# Design review: a minibinder against 3-ketosteroid 9alpha-monooxygenase subunit A

Target sequence, from Nocardiaceae, possibly a single domain of the subunit: MTAVETGWHCLGPAEDYRDGRPHPIEAFGTKLVAFADRRGEIRILDARCPHMGGDLSYGSVVGDTLDCPIHRWRWDGNGEAAGGSPHPTPTRAWPTLERDHLLFVWHDPEDGPAPSNPR

Starting binder, 71 residues: SKLSYLFTLDDVEKIKEKLEKLSIEELKKEKERIHNEIVKRKKLKMPEDKIYLPYILYKFYRNELNRKLNQ

Predicted complex (target, then binder):
């Protein structure tokens, strides 16, 4: 198995993620979901909903949130629950970068934080 | 869909530095070569990830060519 490098990994053209739908991404040994908020900012979360394990890539984009297809819990771009959830564990939000019209996602196999000023 | 993500931001910067050194004629030639390779791979029905990376590379050549033509 090839080791995955720490850094910003390309997910292709950023505009592909701005169609108002959630986009499943299989990477880094897990499943992610990308969606664009109302400002056009592309957000990436773990696809597994923390509530009941639903796959968020089968949900819907609602404003700045992604709803879970099971119980319609809404998750914002920071992985935090938006309304209706009594004690939600946040889902993981993955840092993103758009450069040269490409979307990148930060991955560190040791879970270190993304740089604040990517070069 | 499943994608293999071997292409990093550092790779992008290295590619852009390489392209800056090419002439307009070299850029046109390489852009056409990559386009023809993409067409060939589509005709062979190769997996999406074998088409995706050449397509990104094609865009880098096209963008640098356009940048030089507009100087």
């Amino acid at each position: 198995m090839t080791a995955v490098e720490t850094g910003w990994h390309c997910l292709g053209p950023a505009e592909d993620y701005r169609d108002g739908r959630p986009h499943p991404i299989e990477a880094f040994g897990t499943k992610l979901v990308a969606f664009a908020d109302r400002r056009g900012e592309i957000r990436i979360l773990d696809a597994r909903c923390p509530h009941m394990g639903g796959d968020l890539s089968y949900g819907s984009v609602v404003g700045d949130t992604l709803d879970c297809p099971i119980h319609r819990w809404r998750w914002d771009g920071n992985g935090e629950a938006a309304g209706g959830s009594p004690h939600p564990t946040p889902t993981r939000a993955w840092p993103t970068l758009e450069r040269d019209h490409l979307l990148f996602v930060w991955h560190d196999p040791e879970d270190g934080p993304a740089p604040s000023n990517p070069r | 869909s499943k994608l293999s993500y071997l292409f990093t931001l550092d790779d992008v910067e290295k590619i852009k530095e390489k392209l800056e050194k090419l002439s307009i004629e070299e850029l046109k030639k390489e852009k056409e070569r990559i386009h023809n390779e993409i067409v060939k791979r589509k005709k062979l029905k190769m997996p999406e990830d074998k088409i995706y990376l050449p397509y990104i590379l094609y865009k880098f050549y096209r963008n640098e060519l356009n940048r030089k033509l507009n100087q």

The site centred on the target's strand residues W8 to G12, flanked by nonpolar side chains (P13, A27, F28, L102, F104) and acidic ones (E5, D16, E26, D100). The binder met it with an N-terminal loop, helix 1 and helix 3. Binder F7 and L9 formed backbone hydrogen bonds with target C10 and W8 respectively, and binder K16 made a salt bridge with target D100.

Nothing was measured in a lab: every structure was computed, and each effect was judged from the predicted interface. Each round changed the parent, meaning the best binder so far, and was compared with it.

## Helix 3 and the N-terminal loop

In round 1, K59->V in helix 3 was expected to help greatly. The lysine had only grazed target P13, whereas the valine packed against it. A compact nonpolar side chain probably suited the proline ring better than a long, charged one. Elsewhere, binder V12 reached target C10 and binder Y55 hydrogen-bonded to target D16, while binder Y52 lost its packing on target G12. The change was carried forward.

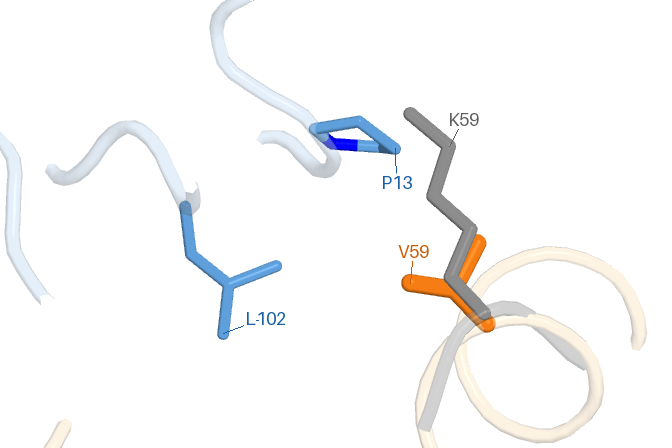
K59->V beside target P13 and L102, with the old binder laid onto the new pose, the old side chain gray, the new one orange and target residues blue. The close-ups each come from a single predicted structure, whose polar contacts are dashed; the discussion ignores those that don't recur across predictions.

Round 2 made the loop change F7->Q, which was expected to hurt badly. The backbone of binder F7 had bonded to that of target C10, but the glutamine variant could not be placed reliably, so its contacts were unknown. A flexible polar side chain may have supported this stretch less well than a ring.

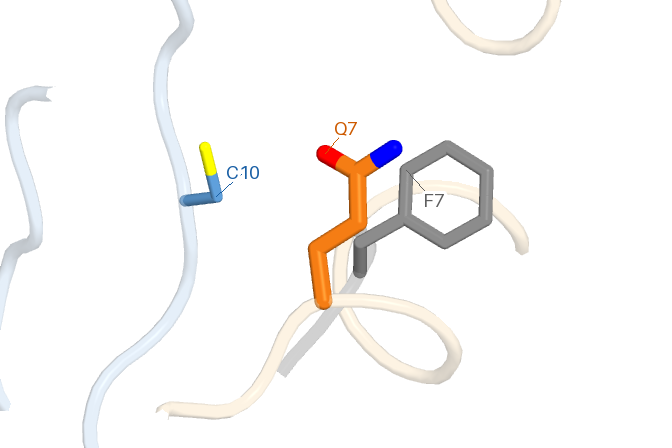
F7->Q shown with target C10.

L6->F, one position earlier in the loop, was expected to hurt in round 3. The leucine had rested on target H9 and F28, and the phenylalanine kept both while adding target L11 and A27. Touching more of the surface brought no benefit, perhaps because the rigid ring fitted the space poorly.

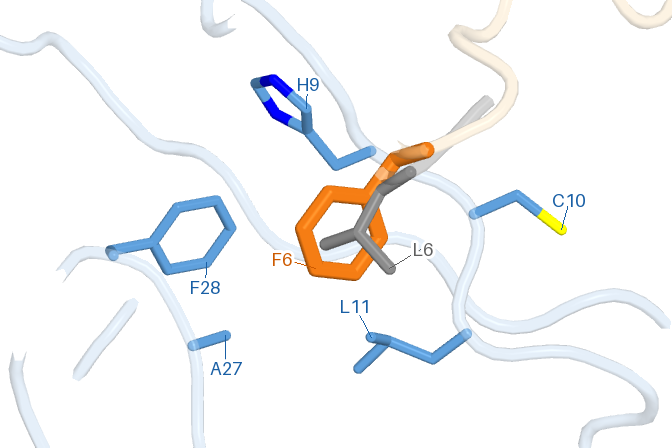
L6->F among target H9, C10, L11, A27 and F28.

Round 4 tried L6->I, and this was expected to hurt severely. Isoleucine also retained target H9 and F28, and it added target C10. Since it matches leucine in size and differs in branching next to the backbone, shape seemed to matter here beyond hydrophobicity alone.

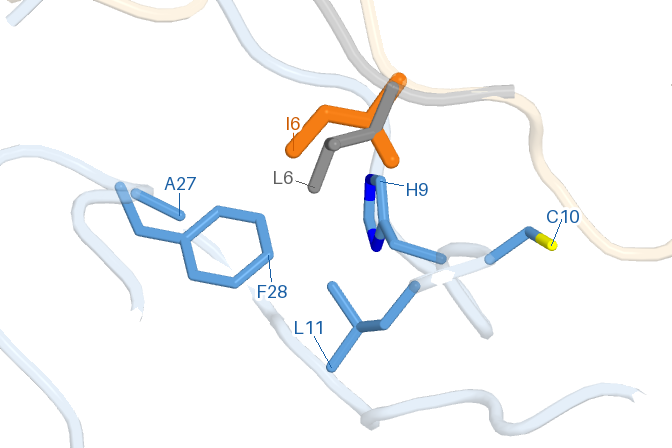
L6->I among target H9, C10, L11, A27 and F28.

## The helices and loop along the target's strands

Round 5 placed I56->Y in helix 3, a change expected to hurt a great deal. The isoleucine had lightly brushed target C10, L11 and G12. Tyrosine packed on these residues and hydrogen-bonded to the backbone of target L11, while binder S1 gained a backbone bond with target E26. These gains did not explain the result, although the large ring may have disturbed how the helix sat.

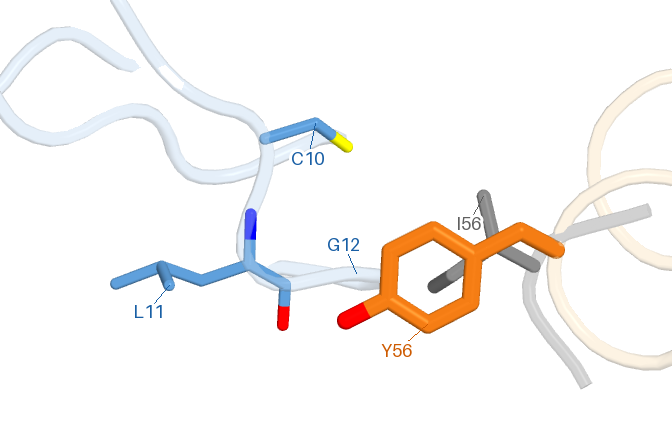
I56->Y next to target C10, L11 and G12.

In helix 1, L9->F was expected to hurt in round 6. Phenylalanine kept the leucine's packing on target W8, R99 and F104 and extended to target L97, P118 and R119. However, the backbone hydrogen bond to target W8 disappeared, as did the contact of binder V12 with target C10. The wider reach plausibly failed to make up for the lost backbone pairing.

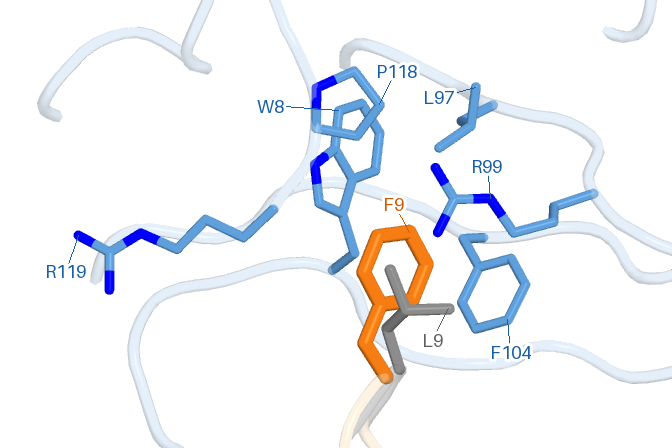
L9->F with target W8, L97, R99, F104, P118 and R119.

Round 7 combined S1->A at the N-terminus with V59->L in helix 3, and together they were expected to hurt heavily. The serine had scarcely met target E26, while the alanine made backbone bonds with target P24 and E26. The leucine still packed on target P13, but binder V12 lost target C10 and binder Y55 lost its bond to target D16. Both contacts had arrived with V59, suggesting that the longer leucine shifted the fit, though neither change was tested alone.

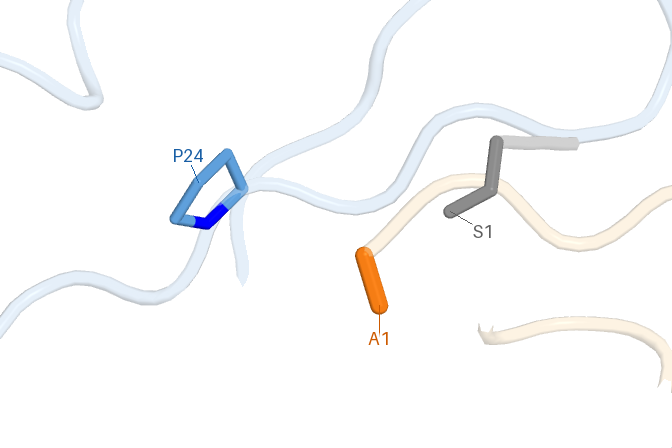
S1->A near target P24, with the old binder laid onto the new pose.

Trimming a helix 1 side chain with V12->A in round 8 was expected to hurt sharply. Valine had spanned target C10 and F104, and alanine reached only F104. Binder I56 gained packing on target G12, and binder N63 bonded to the backbone of target D100. Neither apparently compensated for leaving a nonpolar patch underfilled.

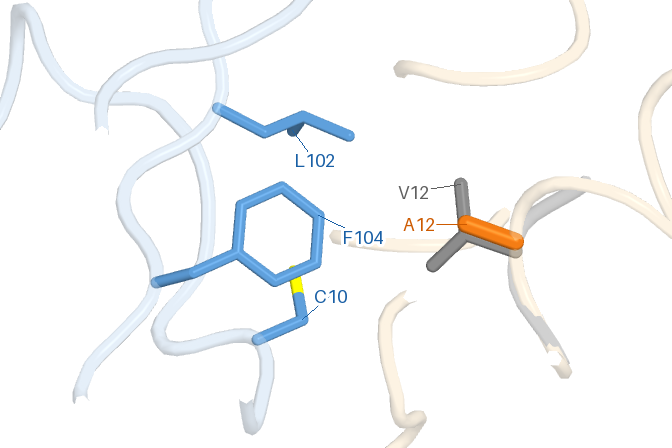
V12->A beside target C10, L102 and F104.

The two loop changes of round 9, Y5->E and F7->W, were jointly expected to hurt. The tyrosine had lain against target T2, whereas the glutamate found no lasting partner. Tryptophan preserved the backbone bond with target C10, and binder I56 picked up target G12. The cost could have come from lost packing, added negative charge near an acidic site or the bulkier ring, and the round could not separate these.

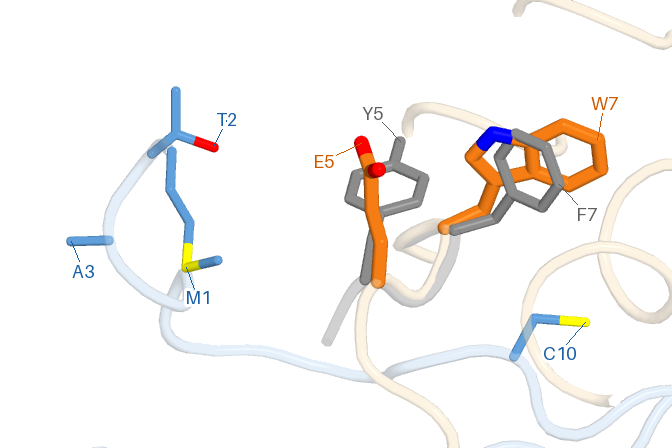
F7->W and Y5->E with target M1, T2, A3 and C10.

Round 10 returned to helix 3 with I56->T, which was expected to hurt. Threonine kept faint contact with target C10 and G12 but no longer reached target L11. Binder Y55 gained packing on target D16, while binder V12 came away from target C10. With tyrosine also disfavored, position 56 seemed to prefer a medium-sized, nonpolar side chain.

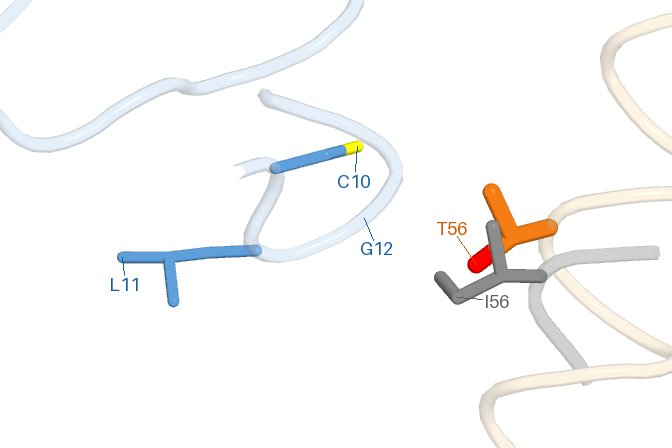
I56->T next to target C10, L11 and G12.

## The N-terminus and the surface around target C10 and L11

In round 11, the loop change S4->A was expected to hurt greatly. The serine had no persistent contact with the target, and the variant gave no dependable binding pose, so contacts offered no explanation. The hydroxyl might have helped shape the binder's own loop.

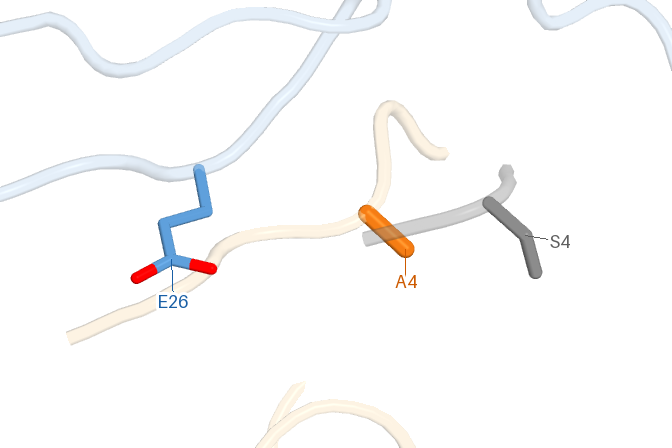
S4->A near target E26, with the variant laid onto the parent's pose.

In round 12, the helix 3 change Y52->H was expected to help. The tyrosine had hydrogen-bonded to the backbone of target C10, whereas histidine only skimmed target C10 and L11. The contacts did not account for the gain, but a smaller polar ring may have been easier to accommodate against the strand. This variant, carrying H52 and V59, became the parent.

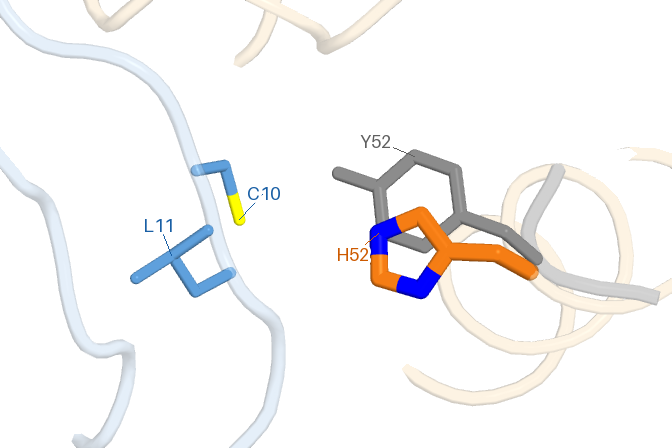
Y52->H beside target C10 and L11.

Round 13 paired K2->A with F7->P in the loop, a combination expected to help. Alanine gave up the lysine's marginal contact with target E26. Proline kept the backbone bond with target C10 and also packed on it. Proline has no amide hydrogen but can still accept a bond through its carbonyl, and its ring may have steadied the loop.

Elsewhere, binder H52 gained hydrogen bonds to target Y17 and the backbone of target L11, and binder D49 settled against target E26. Binder L3 lost its backbone bond with target E26, and binder F60 left target L102. Neither change could be credited alone, and both were carried forward.

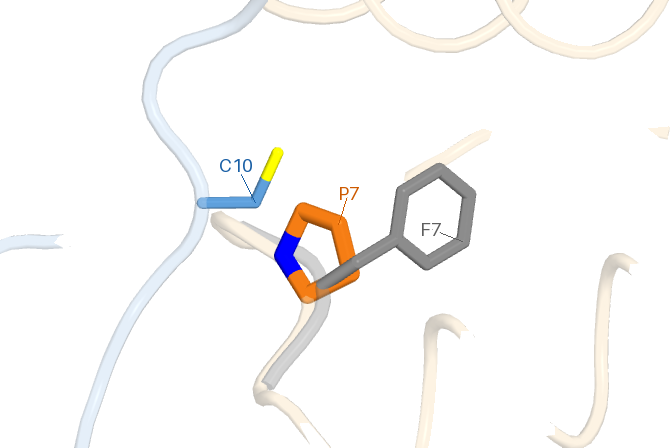
F7->P shown with target C10.

L6->M, in round 14, was expected to hurt by a wide margin. In this parent the leucine lay on target H9, L11 and F28, and methionine exchanged target L11 for A27. Binder F60 regained target L102, but binder P7 and D49 lost their packing on target C10 and E26 respectively, and binder H52 lost its bond to target L11. Together with rounds 3 and 4, this suggested a specific fit for leucine's shape.

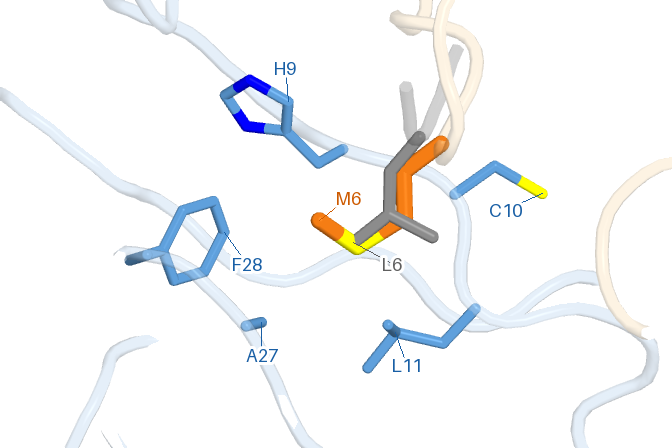
L6->M among target H9, C10, L11, A27 and F28.

## Helix 1 beside target R99

Round 15 introduced D10->E and E13->Y, which together were expected neither to help nor to hurt. Binder position 10 had no stable target contact with either side chain. The tyrosine removed a negative charge close to target D100 but made only glancing contact with target R99 and D100, and binder L9 lost its packing on target W8. Any relief of repulsion may have been offset by that loss, and the parent was retained.

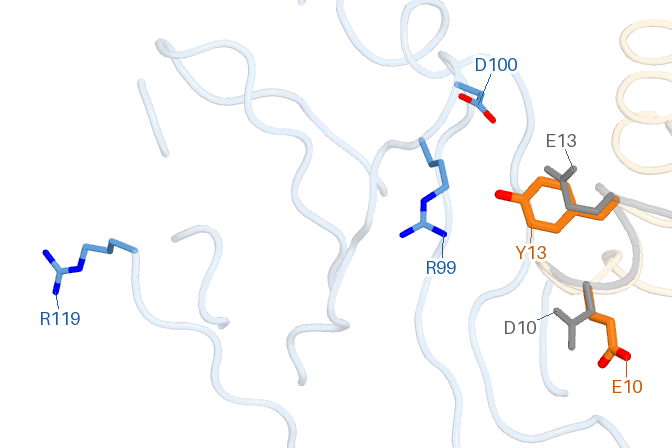
E13->Y and D10->E with target R99, D100 and R119.

L9->Y was expected to make little difference in round 16. Tyrosine kept the backbone bond with target W8 and the packing on target R99 and F104, though it no longer packed on W8. Binder F60 again met target L102. The surviving backbone bond might explain why tyrosine was tolerated where phenylalanine was not, although the two had different parents. The change was not kept.

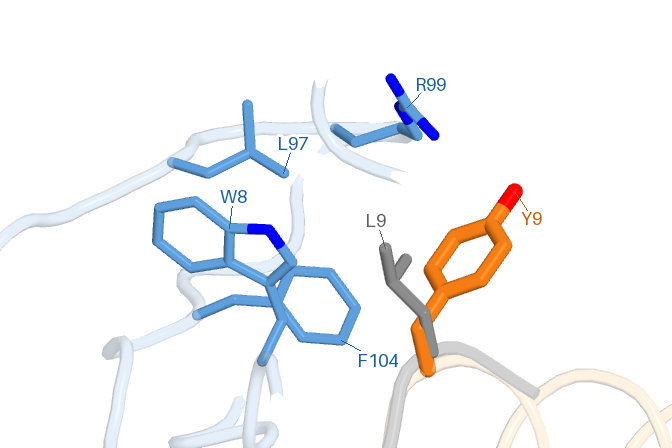
L9->Y with target W8, L97, R99 and F104.

## The whole interface

The best design overall came from round 13 and carried K2->A, F7->P, Y52->H and K59->V. Together these were expected to help greatly relative to the start, and the interface was predicted with confidence.

Its sequence: SALSYLPTLDDVEKIKEKLEKLSIEELKKEKERIHNEIVKRKKLKMPEDKIHLPYILYVFYRNELNRKLNQ

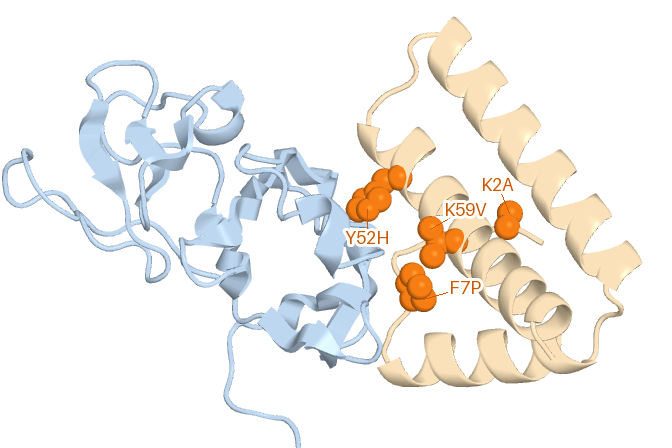
The whole final complex, with the target pale blue, the binder pale orange and the side chains that differ from the start as orange spheres.

In the loop and helix 1, the predictions favored backbone pairing from binder positions 7 and 9 to target C10 and W8, surrounded by closely fitted nonpolar side chains. That meant leucine at 6 against target H9, L11 and F28, leucine or tyrosine at 9 against target R99 and F104, and valine at 12 across target C10 and F104. Proline at 7 was favored in combination with alanine at 2. The salt bridge from binder K16 to target D100 was present in both the starting and best designs, but K16 was never varied.

In helix 3, they favored valine at 59 on target P13, isoleucine at 56 on target C10 and L11, and histidine at 52 as a compact hydrogen-bonding partner for target L11 and Y17. Binder Y55, also never varied, supplied a hydrogen bond to target D16.

The predictions argued against replacing binder S4 or L6, shrinking position 12, or putting glutamine at 7, phenylalanine at 9 or a bulky or polar residue at 56. Larger side chains often touched more of the target yet fared worse, so the predictions favored a snug fit with intact backbone pairing over extra reach.